Mutating a minibinder against 8-oxo-dGTP diphosphatase

The starting design was a 74-residue minibinder that laid its first helix across the strands of its target, an 8-oxo-dGTP diphosphatase from Lentisphaerota. All structures and binding effects described here were predicted by computation, and none is an experimental finding.

Target sequence: MALPLLVCAGVVCRGGRYLLATRPPGSRLAGRWEFPGGKVVDGESLVDCIRRELCEELGLSVGAVAPLDVVEFPEAEPPLRLHFLTCALEATAEPVAHEGQRVGWFTLTELQSLDLLPADRLFVERLVGRHPQP

Starting design: MSEEEKKVEEEFEQFEEVAKHFGMKVLMFKLKNSKGEIEAYFVVLPPEKVEGYKELYKNDPELAKQFIKALLNQ

Along that helix, binder F15 rested on target A64, V65, A66, T86, C87 and A88, while V18 met target L68 and F22 reached target L68, D69, F123, L127 and R130. Binder E11, Q14, E17 and H21 added hydrogen bonds. At the end of the third helix, binder L71 and L72 lay against target P67. Each trial mutated the incumbent, the best design so far, and was compared with it.

Trial 1, E11K/F15H, ranked far lower, and the variant had no reliable pose. Binder E11 had hydrogen-bonded to the backbone of target A64, beside the largely nonpolar patch under F15. Reversing a charge and making that ring polar could each have contributed.

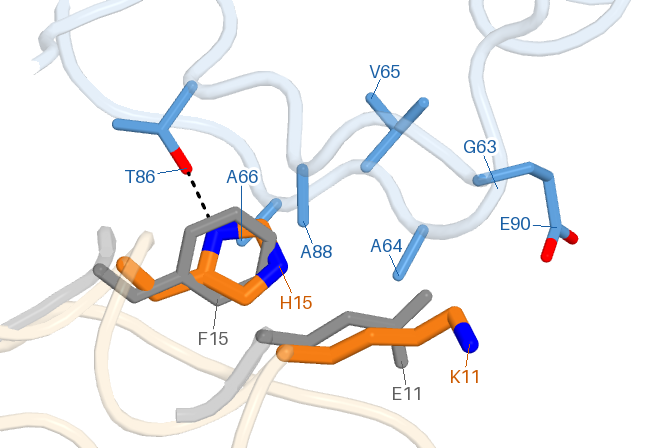
E11K/F15H near target A64, T86 and A88, with old side chains gray, new ones orange and target residues blue. These views use one predicted model apiece and draw its polar contacts as dashes; a bond that most other predictions lack is treated as absent in the text.

In trial 2, V18K/M24Q was predicted to be severely damaging, again leaving the binder's placement uncertain. Binder V18 had touched target L68, whereas loop residue M24 only grazed target L68 and R130. Burying a lysine charge was a plausible cause, though not an isolated one.

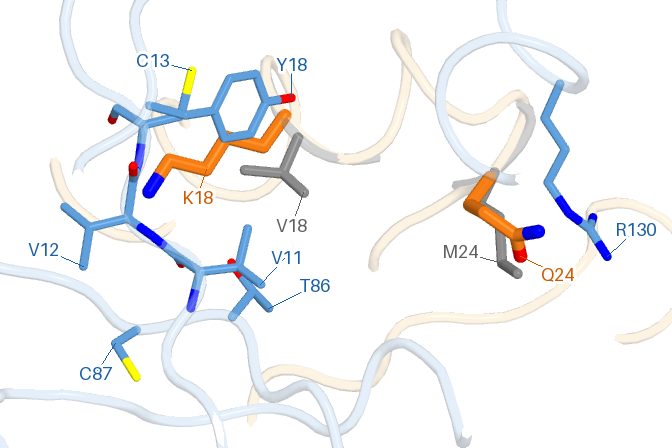
V18K/M24Q laid onto the earlier pose, near target V11, C13, Y18 and R130.

With Q14K/L72F in trial 3, the modelled interface deteriorated sharply. Binder K14 kept the glutamine's contacts with target A88 and L89, and F72 kept the leucine's while adding target A66. However, binder E11 lost its hydrogen bond to target A64, suggesting that the added bulk or charge had shifted the helix.

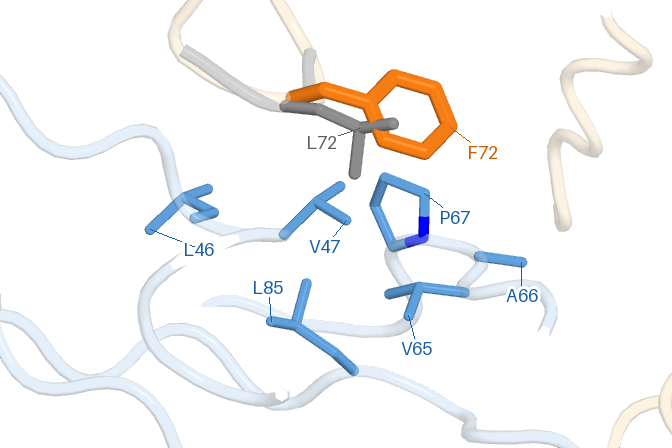
L72F among target L46, V47, A66 and P67.

Trial 4 made F15L alone, which was predicted to be tolerated, ranking about level. The leucine held target T86, C87 and A88 but no longer reached A64, V65 or A66. Binder V18 gained neighbours, perhaps compensating, so a smaller hydrophobe seemed adequate here. The starting design remained the incumbent.

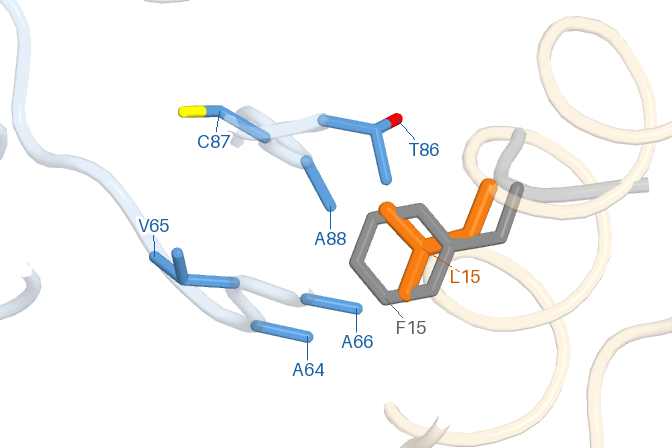
F15L beside target A64 to A66 and T86 to A88.

V44A/L71I, in trial 5, ranked much lower. Binder V44, on the second strand, had brushed target A66, P67, L68 and T86, and alanine brushed only P67 and L68. I71 still met target P67, but binder L72 lost its backbone hydrogen bond to target L46. A cavity at 44 or a helix strained by beta-branched isoleucine might have been responsible.

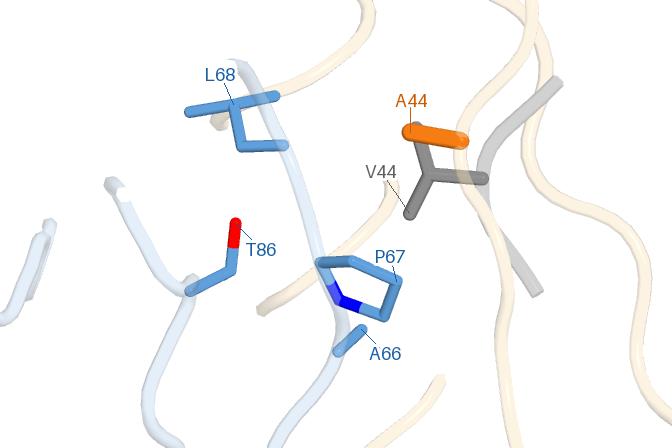
V44A near target A66, P67, L68 and T86.

Trial 6 introduced F22M/M24K, and the modelled interface improved. Binder M22 kept target L68, F123 and L127 while releasing D69 and R130, and K24 turned a glancing contact into a hydrogen bond with the backbone of target L68. Binder V18 also settled against target V11, C13 and Y18. A flexible hydrophobe and a new donor may both have helped, and the pair was carried forward as the new incumbent.

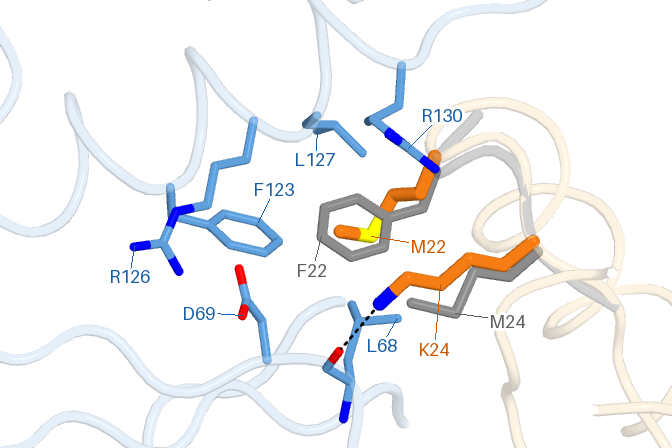
F22M/M24K near target L68, D69, F123, L127 and R130.

For trial 7, E11D/G23L, the prediction was severe damage, with no dependable pose. Aspartate might have been too short to reproduce binder E11's bond to target A64. Binder G23, barely in reach of target R130, sat just past the first helix, where glycine often adopts a turn that leucine resists.

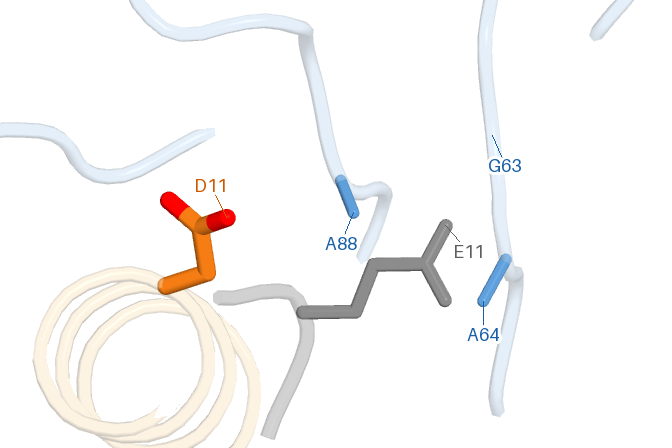
E11D laid onto the earlier pose, near target G63, A64 and A88.

The single mutation K7N ranked lower in trial 8. Binder K7, in the first helix, had lightly touched target E90, while asparagine made no lasting contact. Distant binder L71 and L72 lost contacts too. A lost charge attraction or asparagine's weaker helix preference could have explained the decline.

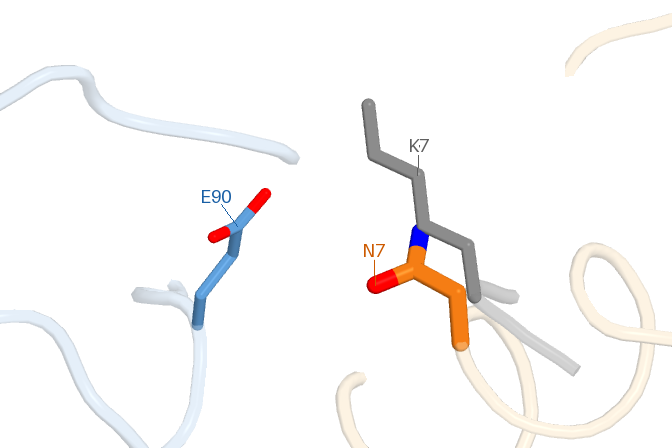
K7N near target E90.

Trial 9 combined F15S/V44I and ranked far below the incumbent, without a trustworthy pose. Serine removed the ring covering the target strands around A66 and T86, while isoleucine enlarged binder V44 next to target L68. The loss of hydrophobic cover was the likelier cause, but the two were not separated.

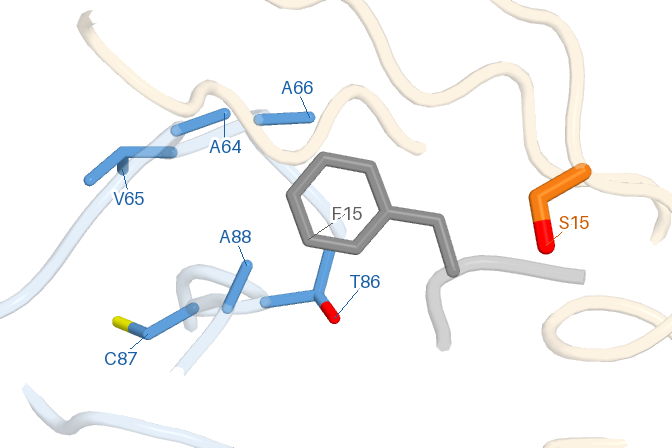
F15S laid onto the earlier pose, beside target A64 to A66 and T86 to A88.

The modelled interface deteriorated greatly with V18F/M22F in trial 10. Binder F18 added target T86 and L127 to the valine's partners, but F22 left target L68 and F123, touching L108 and L127 instead. Binder H21 lost its packing on target Y18 and L108. Two rings a helical turn apart probably crowded the site.

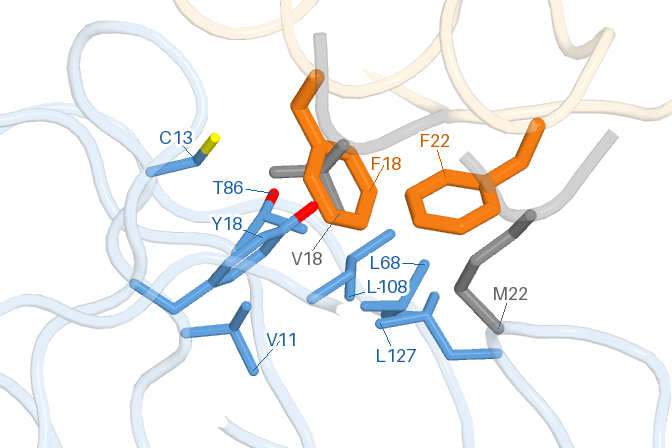
V18F/M22F among target V11, C13, Y18, L68, L108 and L127.

In trial 11, L71M was predicted to be tolerated, with essentially no change in rank. Methionine lay on target P67 as leucine had, although binder L72 slipped off target A66. Either hydrophobe apparently served at this edge, and the incumbent kept L71.

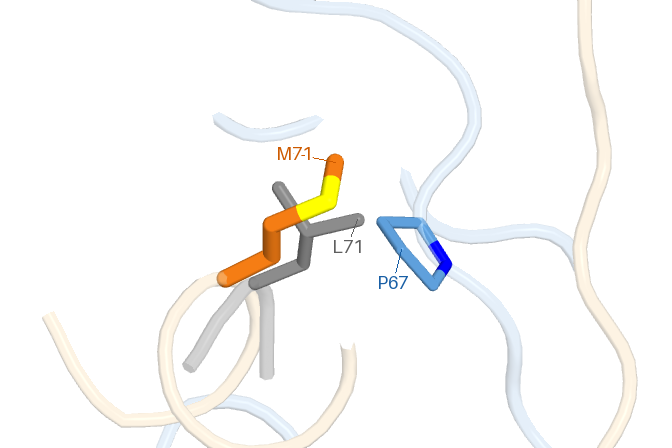
L71M beside target P67.

K20L/N73S followed in trial 12 and ranked lower. Binder K20 had lacked a steady partner, and leucine only skimmed target H131. Near the binder's tail, serine gave up N73's contact with target S45, and L71 left target P67. The variant seemed to loosen that end for little return.

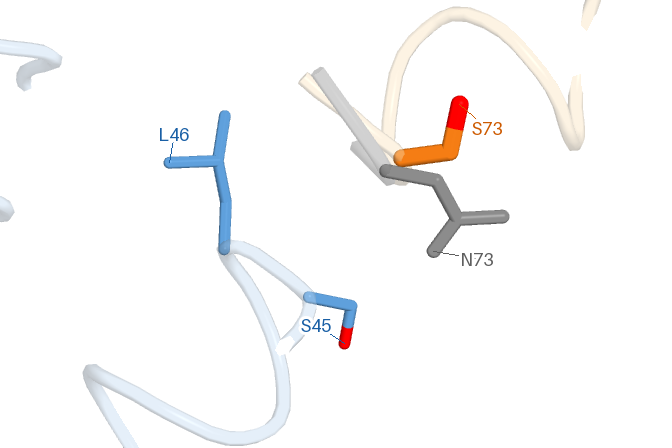
N73S near target S45 and L46.

Trial 13, V18I/L72R, was predicted to be damaging. Binder I18 kept the valine's contacts and added target T86. R72 lost the leucine's backbone bond to target L46 and its packing on A66 and P67, only brushing V47 and V65. Although binder Q74 took over the bond, a charged side chain appeared ill suited to this nonpolar spot.

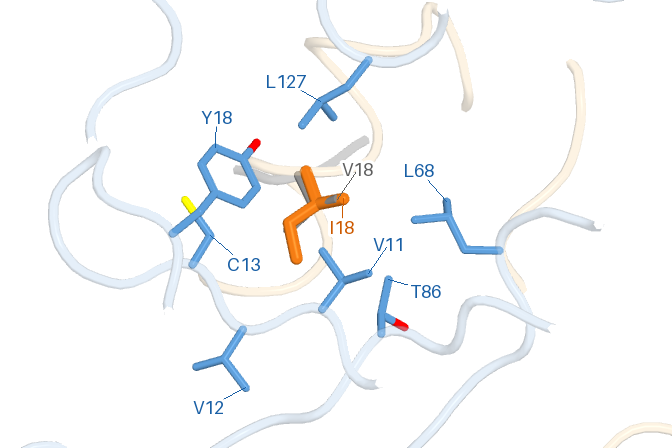
V18I among target V11, C13, Y18, L68 and T86.

With V18L alone, trial 14 ranked lower. Leucine met the same target residues as valine, V11, C13, Y18 and L68, but binder M22 lost target F123. The larger side chain may have displaced its neighbour, suggesting there was little spare room.

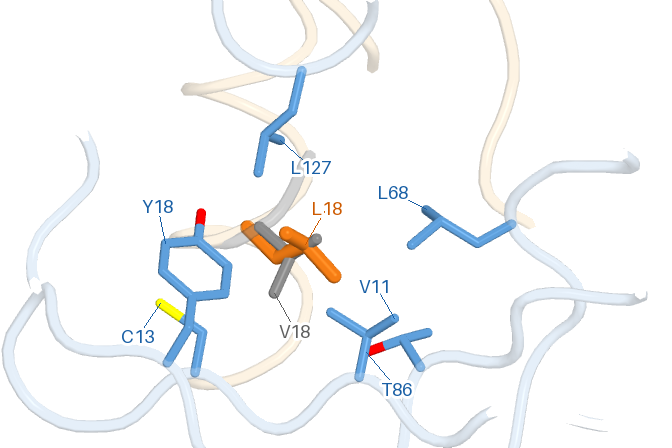
V18L among target V11, C13, Y18 and L68.

Trial 15 tested F15H by itself, and the modelled interface deteriorated. Histidine hydrogen-bonded to target T86 and the backbone of A64 but let go of V65 and A66. Since leucine had lost those contacts too and been tolerated, the cost probably lay in burying a polar ring, which the new bonds did not repay.

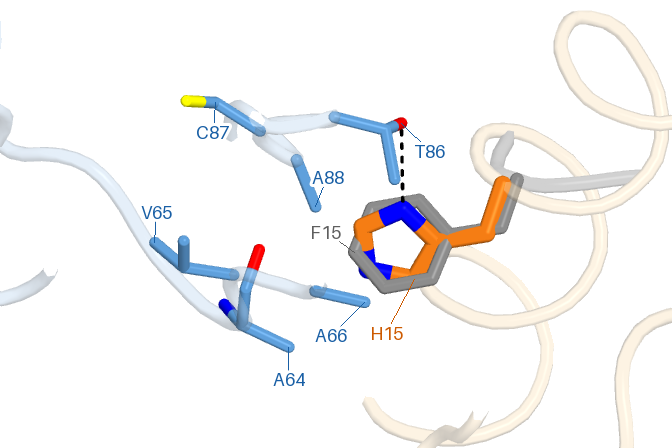
F15H beside target A64 to A66 and T86 to A88.

A64L, in the binder's third helix, was predicted to be advantageous in trial 16 and joined the incumbent. Neither alanine nor leucine steadily touched the target, and binder L72 even lost target A66. The contacts did not explain the gain; firmer packing within the binder was one possibility.

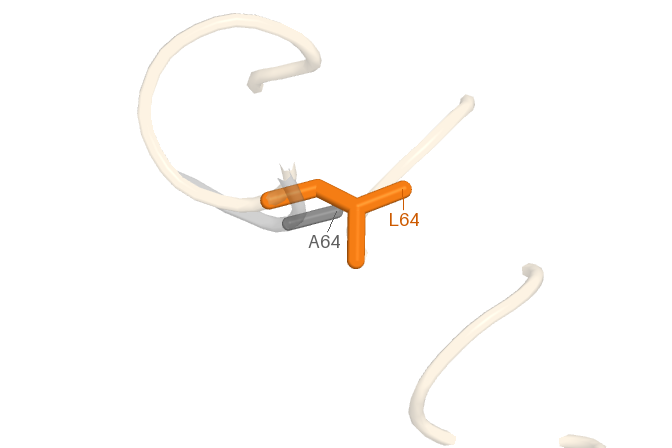
Binder A64L, with no target residue close enough to draw.

In trial 17, H21P ranked far lower. Binder H21 had hydrogen-bonded to target Y18 and rested on Y18 and L108, whereas proline kept no stable contact. Binder V18 also lost target C13 and Y18. Proline lacks a backbone NH, so it probably distorted the helix as well.

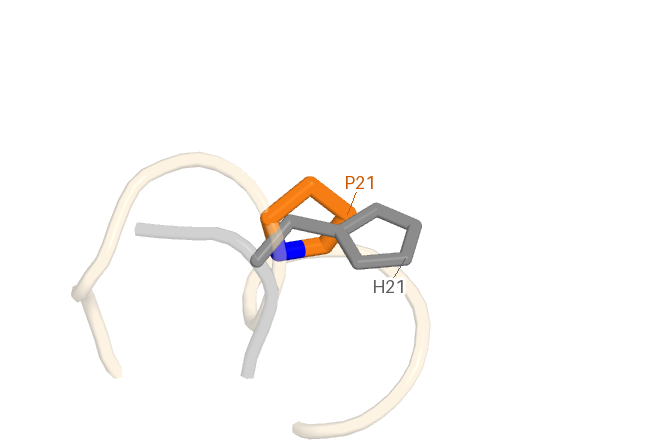
H21P with the old binder laid onto the new pose and no target residue close enough to draw.

The best design overall carried F22M/M24K/A64L. It ranked far higher than the start and had a confidently predicted interface.

Final design: MSEEEKKVEEEFEQFEEVAKHMGKKVLMFKLKNSKGEIEAYFVVLPPEKVEGYKELYKNDPELLKQFIKALLNQ

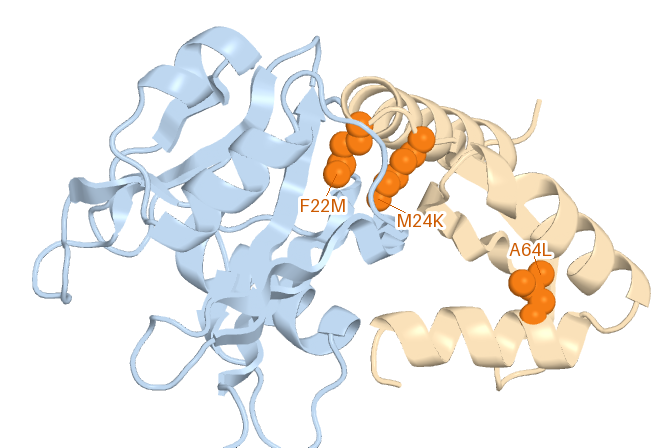
The final complex, with the target pale blue, the binder pale orange and the mutated side chains as orange spheres.

For this target, the predictions favored an intact helix presenting well-fitted hydrophobes: phenylalanine or leucine at binder position 15 over target T86 to A88, compact valine at 18 against target V11, C13, Y18 and L68, and methionine at 22 near target F123 and L127, paired with lysine at 24 bonding to the target's L68 backbone. Around them, the best model kept hydrogen bonds from binder E11, Q14, E17 and H21, along with K7 at the edge. At the other end, it used leucine at 71, where methionine also served, and leucine at 72 against target P67, with L64 away from the interface.

The predictions disfavored polar residues at binder position 15, larger ones at 18, asparagine at 7 and proline at 21. Changes at 11, 44 and 72 also fared poorly, though only in combination with other mutations. Extra contacts or hydrogen bonds did not by themselves raise a design's rank.